A cysteine near the end of a helix, beside a leucine and one turn from a tyrosine, marked the binding site on the target, a DnaA C-terminal domain-containing protein from Aurantimonas coralicida. The binder was a 67-residue minibinder. All structures and all gains or losses in binding were computed, and none was checked by measurement.

Target sequence: MNGPTIRCIQRETAIAFDVPLDAMTERGATRDLTRARHAAMYLARCLTNKSFPVVARCFGRDHATIMYGVDRVRHFHQRDPDFKRRINAAAEAVAKTVK

Starting binder: NLTKAEVDAIVKEIVKENSKKGALILVKIFVTDLEDAGKDDLADEAKKAFKKYAGYPEDDDEIFNFN

Predicted structure:
């Protein structure tokens, strides 16, 4: 099965979290931008075969930042029902784009 | 502390409640979380359960390998 691209994941996550797509590469630090970016990093980790350095380049971050974002989703963000709803919506939208 | 039986049951429910593509995506996420937690035995159980319930050959090693 051909998996999703990181670009697709960024786009569908931005839509699900109601943030601009460029939030994925910008340095904005509001709560809404940060949690959306972390969600996209988490989905990229789970749904692609790409290494952390490759994922980091797609987000304009270093790989330690990607590792931190993934950890925040696993151990913090998923406790918020709104976050859970939005990341599930993003994952479902990504699934529809996979051939 | 999940058991193999609990992992099997979780995957069965995912396959039951979702389309085949949706279930694959959700199980891939579950497997990755287990592997990153160092729980490779449970990750392997989840893969095996998915193949069983979604109707893939047990020896299909490529289904979770997204290119």
């Amino acid at each position: 099965m051909n998996g999703p691209t990181i670009r697709c994941i960024q786009r569908e996550t931005a839509i699900a979290f109601d943030v601009p797509l460029d939030a994925m590469t910008e340095r904005g630090a509001t709560r809404d931008l940060t949690r959306a970016r972390h969600a996209a990093m988490y989905l990229a980790r789970c749904l692609t075969n790409k290494s952390f350095p490759v994922v980091a380049r797609c987000f304009g971050r270093d790989h330690a930042t990607i590792m931190y974002g993934v950890d925040r989703v696993r151990h913090f963000h998923q406790r918020d029902p709104d976050f859970k709803r939005r990341i599930n919506a993003a994952a479902e939208a990504v699934a529809k784009t996979v051939k | 502390n999940l058991t193999k039986a609990e992992v099997d049951a979780i995957v069965k429910e995912i396959v039951k409640e979702n389309s085949k593509k949706g279930a694959l995506i959700l199980v891939k996420i579950f497997v990755t979380d287990l592997e990153d937690a160092g729980k490779d035995d449970l990750a392997d159980e989840a893969k095996k359960a998915f193949k069983k319930y979604a109707g893939y050959p047990e020896d299909d090693d490529e289904i979770f390998n997204f290119n």

The binder laid its second helix across target Tyr42, Cys46, Leu47 and Ala95, while its C-terminal tail met the target's N-terminus. Each mutant was compared with the parent sequence, meaning the best design up to that point.

The first mutant was Gly22Ile+Ile29Leu. Binder Gly22 had grazed target Ala95, and Ile29 had packed against target Tyr42, Cys46 and Leu47. The pair was predicted to bind worse, and no reliable pose emerged. Either the added bulk at 22 or the altered branching at 29 could have spoiled the fit.

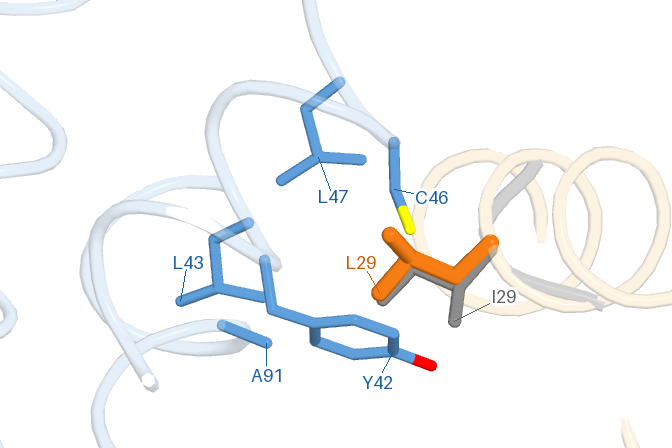
Ile29Leu overlaid on the parent pose near target Tyr42, Cys46 and Leu47, with the old side chain gray, the new one orange and target residues blue. Each close-up shows one of several predicted models, with close polar atoms joined by dashes; the description keeps to bonds found in a majority of the models.

Lys21Tyr+Phe66Arg changed a lysine that touched target Met1 and hydrogen-bonded to the Val98 backbone, and a phenylalanine nestled among target Met1, Gly3, Pro4 and Leu47. Predicted binding was weaker, with the binder's placement uncertain. A charge in that nonpolar niche may have been costly, though losing the lysine could also have mattered.

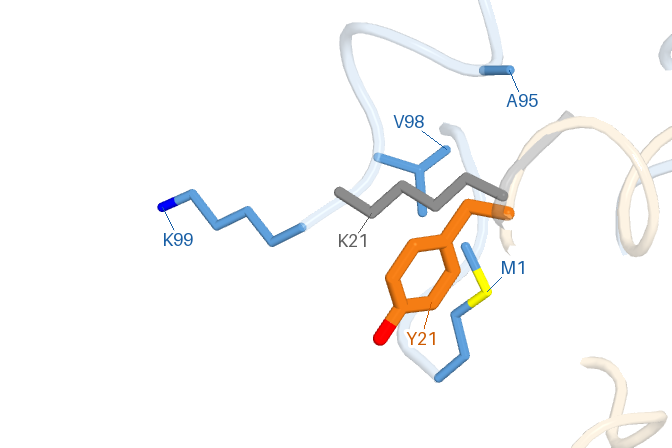
Lys21Tyr overlaid on the parent pose near target Met1, Ala95 and Val98.

Asn67Gln lengthened the binder's terminal residue, which had only brushed target Met1, Asn2, Gly3 and Asn49. Predicted binding was essentially unchanged, and the parent sequence stayed. Gln67 made backbone-to-backbone hydrogen bonds with target Met1 and Gly3, which need no particular side chain.

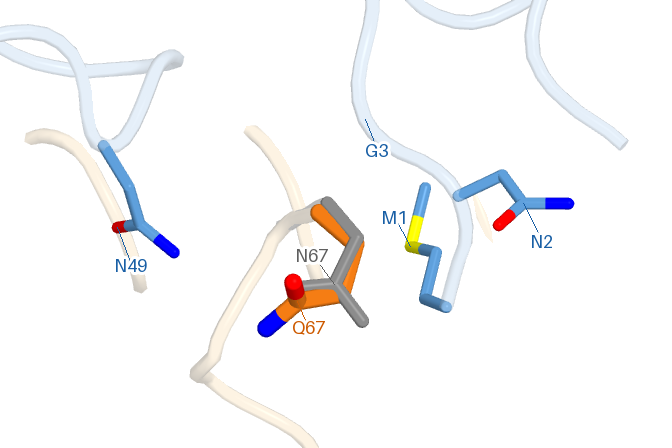
Asn67Gln beside target Met1, Asn2, Gly3 and Asn49.

Ile29Asn put an amide where isoleucine had rested on target Tyr42, Cys46 and Leu47. It was predicted to weaken binding and yielded no dependable pose. Asparagine probably covered this greasy patch poorly, and burying an amide without hydrogen-bond partners is expensive.

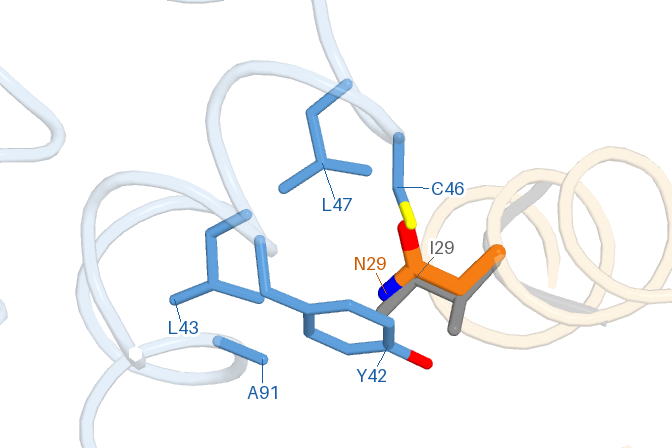
Ile29Asn overlaid on the parent pose near target Tyr42, Cys46 and Leu47.

Asn67Leu made the terminal residue, loosely held by the target's N-terminus and Asn49, hydrophobic. It scored about level with the parent sequence and was not kept. The Leu67 backbone bonded to that of target Gly3, and binder Lys28 gained a hydrogen bond to the target Cys46 backbone. With glutamine and leucine both tolerated, side-chain identity seemed to matter little at 67.

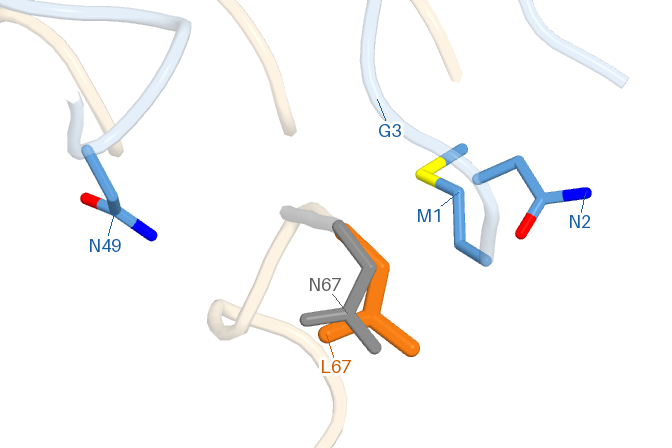
Asn67Leu beside target Met1, Asn2, Gly3 and Asn49.

In Thr32Asp+Phe66Thr, the old threonine had leaned on target Cys46, and the phenylalanine on target Met1, Gly3, Pro4 and Leu47. This mutant scored below the parent sequence and could not be placed with confidence. A carboxylate against the cysteine and the loss of the ring were both plausible causes.

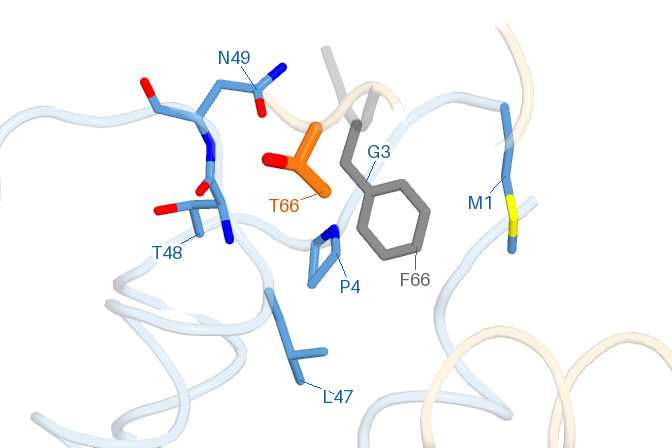
Phe66Thr overlaid on the parent pose near target Met1, Gly3, Pro4 and Leu47.

Leu24Phe+Asp33Pro replaced a leucine touching target Met1 and an aspartate that hydrogen-bonded to target Tyr42 and formed a salt bridge with Arg74. It was predicted to bind worse, without a trustworthy pose. Proline can make neither polar interaction and tends to break helices, so it was the likelier cause, although it was not tested alone.

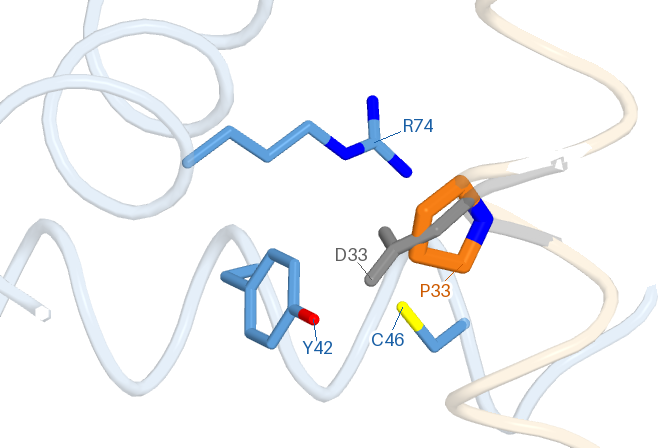
Asp33Pro overlaid on the parent pose near target Tyr42, Cys46 and Arg74.

Lys28Arg kept the positive charge on a side chain that had lain against target Leu47. Predicted binding was weaker, and the pose was unresolved. The broad guanidinium group may have fitted less easily than the slim lysine, but no contacts were available to confirm this.

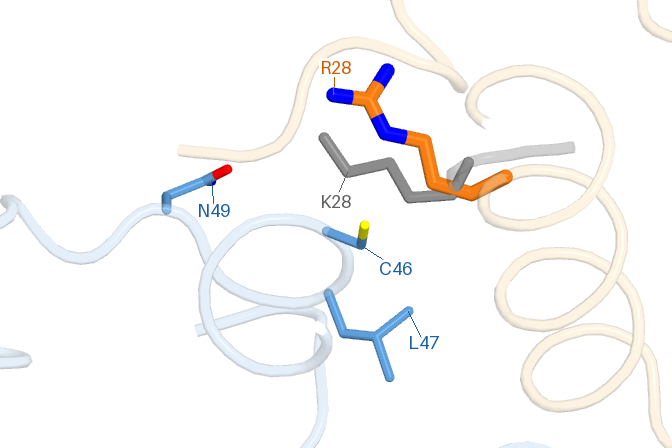
Lys28Arg beside target Cys46, Leu47 and Asn49.

Gly22Trp+Phe66Tyr enlarged both the glycine just touching target Ala95 and the ring packed on target Met1, Gly3, Pro4 and Leu47. The combination was predicted to weaken binding and gave no credible pose. Like isoleucine earlier, tryptophan may have been too big for position 22, though the tyrosine hydroxyl could also have been unwelcome.

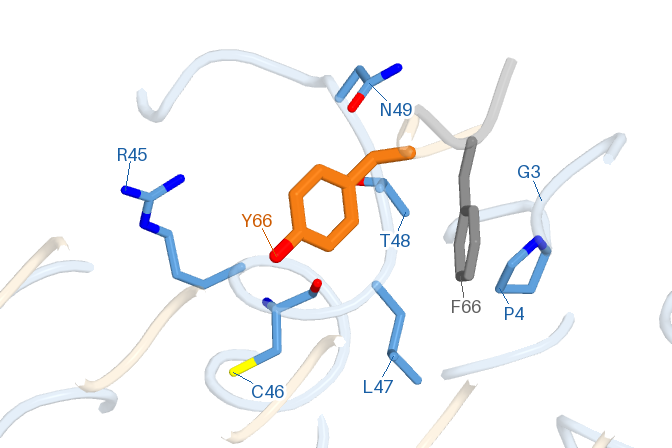
Phe66Tyr overlaid on the parent pose near target Gly3, Pro4, Leu47 and Asn49.

Lys28Arg+Phe66Val altered two residues that both contacted target Leu47. It scored below the parent sequence, with no settled placement. Since Lys28Arg had been unfavorable alone, this said little about valine at 66.

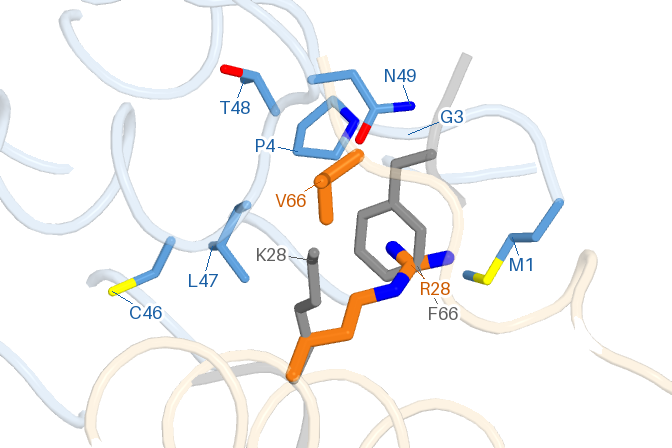
Phe66Val and Lys28Arg overlaid on the parent pose near target Pro4, Cys46 and Leu47.

Thr32Gln extended the small residue lying on target Cys46. It was predicted to bind worse, and its pose was uncertain. Together with the aspartate mutant, this suggested that the cysteine suited threonine's compact, partly nonpolar shape better than a more polar side chain.

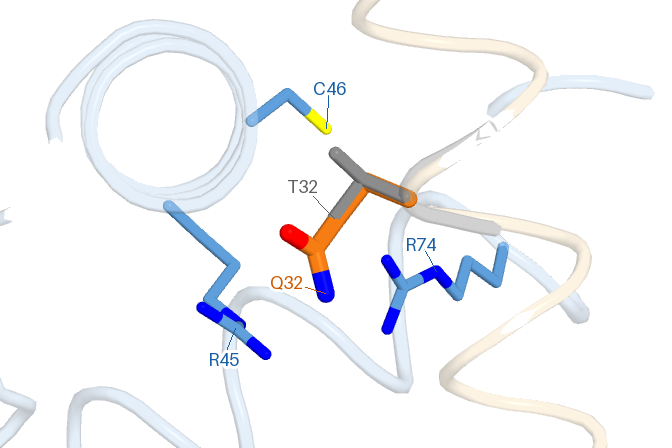
Thr32Gln overlaid on the parent pose near target Arg45, Cys46 and Arg74.

Glu6Asp+Asn65Asp changed a residue in the binder's first helix with no steady target contact, and a tail residue hydrogen-bonded to target Asn49. Predicted binding was stronger, and this became the parent sequence. Asp6 stayed clear of the target, and Asp65 only skimmed target Met1 and Asn49. The contacts did not explain the gain, and neither edit could be credited separately.

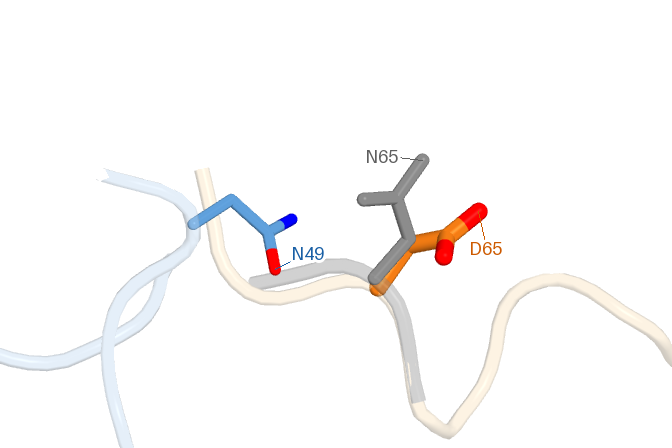
Asn65Asp beside target Asn49.

Leu26Phe enlarged a second-helix residue that had scarcely reached target Glu92. It was predicted to bind far better and was carried forward. Phe26 packed on target Asn88, Ala91 and Glu92, and binder Lys28 gained a hydrogen bond to the target Cys46 backbone. The ring probably spanned a gap that leucine had left, extending the interface onto the target's C-terminal helix.

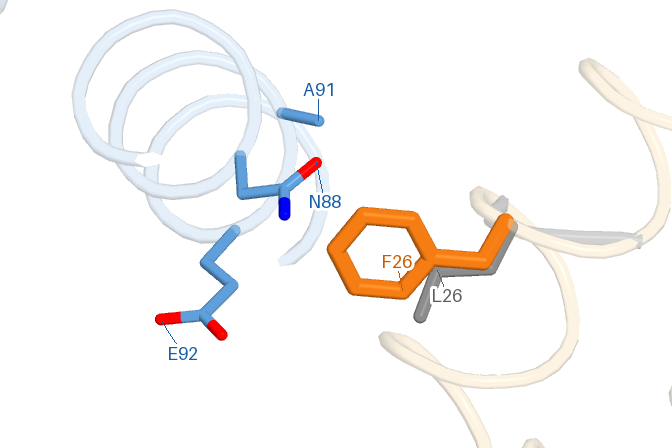
Leu26Phe beside target Asn88, Ala91 and Glu92.

Ile25Phe placed a ring next door, where isoleucine had packed on target Leu47, Ala91 and Ala95. It scored far below the parent sequence, and no reliable pose was found. In this sequence context, the larger side chain apparently could not be accommodated.

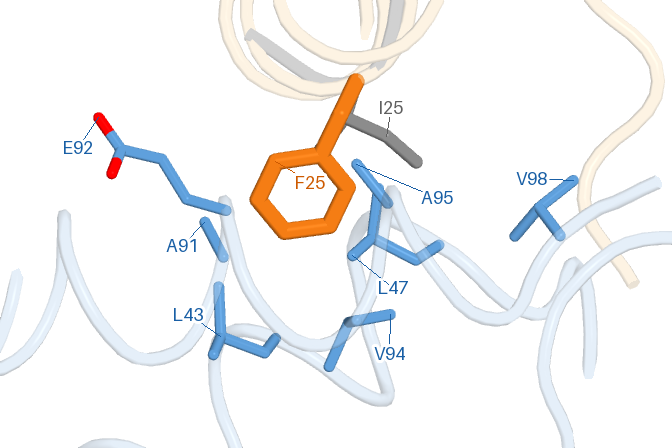
Ile25Phe overlaid on the parent pose near target Leu47, Ala91 and Ala95.

Leu2Lys changed a residue near the binder's N-terminus that had no lasting contact with the target. It was predicted to strengthen binding and joined the parent sequence. Lys2 made no steady contact either, so the interface offered no explanation.

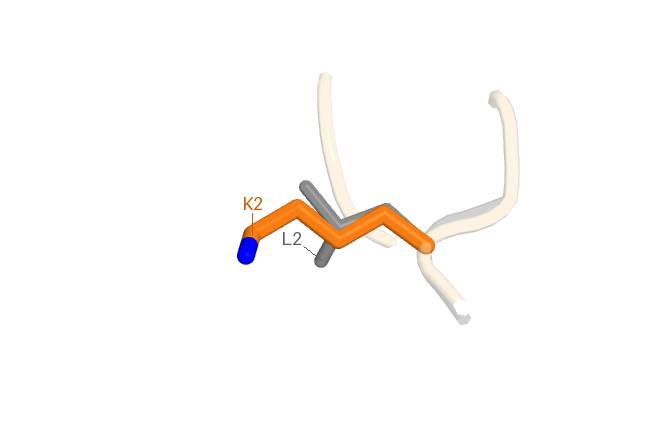
Leu2Lys, with no target residue close enough to be drawn.

Ile25Phe+Leu34Phe+Asp65Asn involved the isoleucine on target Leu47, Ala91 and Ala95, a leucine outside the interface, and an aspartate that in this parent sequence hydrogen-bonded to target Asn49. Predicted binding was far weaker, with no dependable pose. The result resembled Ile25Phe alone, so the other edits together had not compensated.

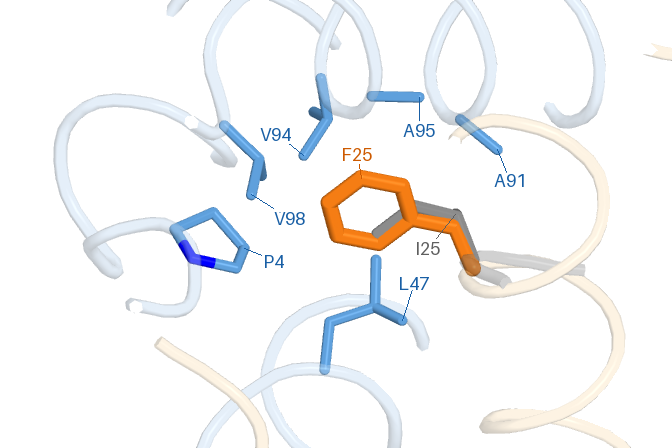
Ile25Phe overlaid on the parent pose near target Pro4, Leu47, Ala91 and Ala95.

Ile25Phe+Val31Ile paired the same change against target Leu47, Ala91 and Ala95 with a modest enlargement of a valine that made no regular target contact. It was predicted to bind far worse and could not be placed reliably. The extra carbon at 31 evidently did nothing to make room for the ring.

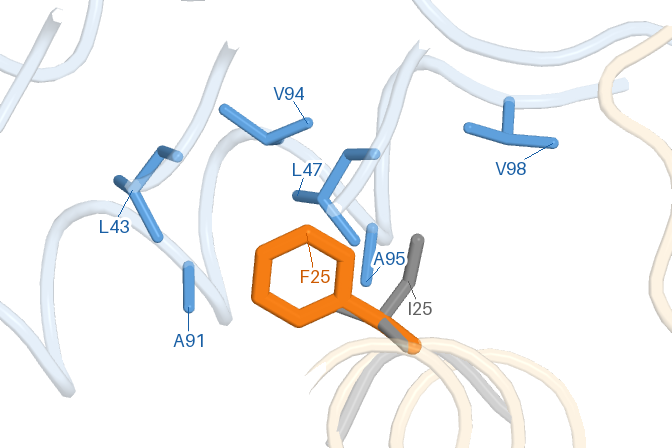
Ile25Phe overlaid on the parent pose near target Leu43, Leu47, Ala91 and Ala95.

Ile25Phe+Phe30Glu+Asp65Asn changed the isoleucine on target Leu47, Ala91 and Ala95, a phenylalanine with no steady target contact, and the aspartate bonded to target Asn49. It scored above the parent sequence and replaced it. Phe25 now packed on target Met1, Pro4, Leu47, Val94, Ala95 and Val98, while Glu30 stayed off the target. In the binder's tail, Asn65 and Asn67 made backbone-to-backbone hydrogen bonds with target Met1 and Gly3, respectively. Phe30Glu was the one edit absent from the earlier Phe25 mutants, so removing that ring may have let the binder's helix settle differently. It was never tested alone, however, and the gain belonged to the combination.

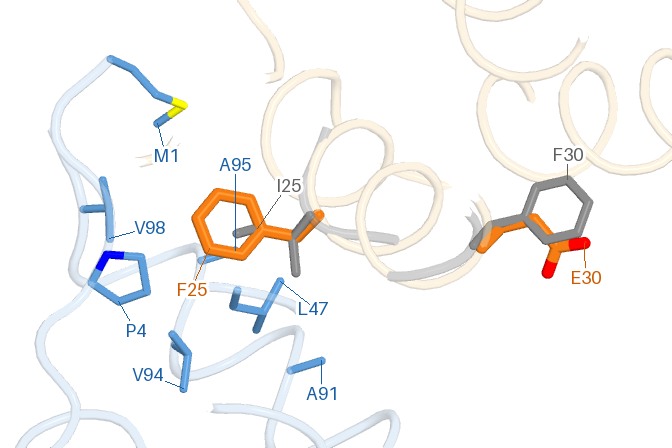
Ile25Phe and Phe30Glu with target Met1, Pro4, Leu47, Val94, Ala95 and Val98.

Phe25Leu shrank the side chain that spanned target Met1, Pro4, Leu47, Val94, Ala95 and Val98. Predicted binding was far weaker. Leu25 still met target Leu47, Val94 and Ala95 but no longer reached Met1, Pro4 or Val98, and binder Lys21 lost its packing on target Ala95. In this background the ring appeared to fill a hydrophobic pocket that leucine left partly empty.

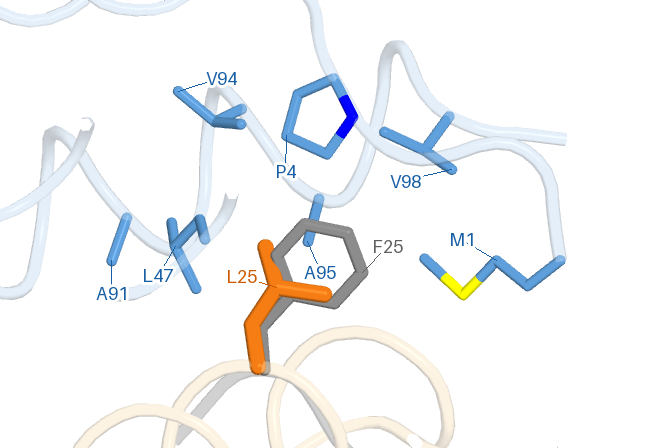
Phe25Leu beside target Met1, Pro4, Leu47, Val94, Ala95 and Val98.

The best design was therefore the Ile25Phe+Phe30Glu+Asp65Asn mutant. It differed from the start by Leu2Lys+Glu6Asp+Ile25Phe+Leu26Phe+Phe30Glu, position 65 having returned to asparagine. It was predicted to bind far better than the starting binder, with a confidently modelled interface.

Final binder: NKTKADVDAIVKEIVKENSKKGALFFVKIEVTDLEDAGKDDLADEAKKAFKKYAGYPEDDDEIFNFN

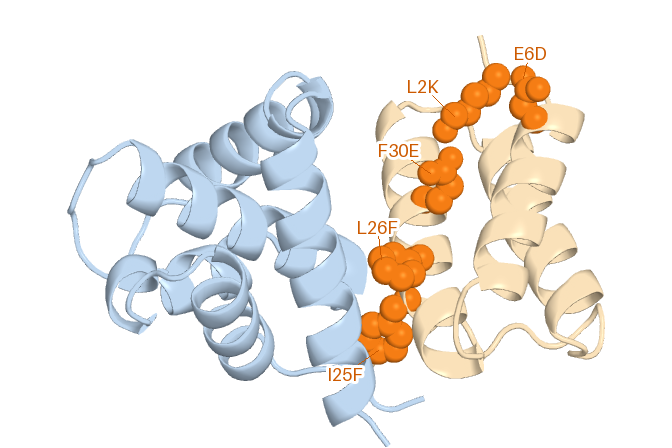
The final complex, with the target pale blue, the binder pale orange and the side chains that differ from the start as orange spheres.

Against this target, the predictions favored a helix presenting a hydrophobic center with charged edges. Binder Ile29 covered target Tyr42, Cys46 and Leu47, and compact Thr32 rested on Cys46. Phenylalanine at 26 gave the clearest single gain, and in the final model it lay on target Asn88. Phenylalanine at 25 filled the pocket bounded by target Pro4, Leu47, Val94 and Val98, but was favored only when introduced with Glu30 and Asn65.

At the edges, binder Asp33 and Asp36 paired with target Arg74, with Asp33 also bonding to Tyr42 and Asp36 to Arg45. Binder Lys21 and Lys28 hydrogen-bonded to the target backbone at Val98 and Cys46. In the tail, Phe66 packed between the target's N-terminus and Leu47, while position 67 tolerated different side chains.

The predictions disfavored asparagine at 29, glutamine at 32, arginine at 28 and leucine in place of an accommodated Phe25. Bulk at 22, proline at 33 and replacements for Phe66 also looked best avoided, although these were tested only alongside other edits.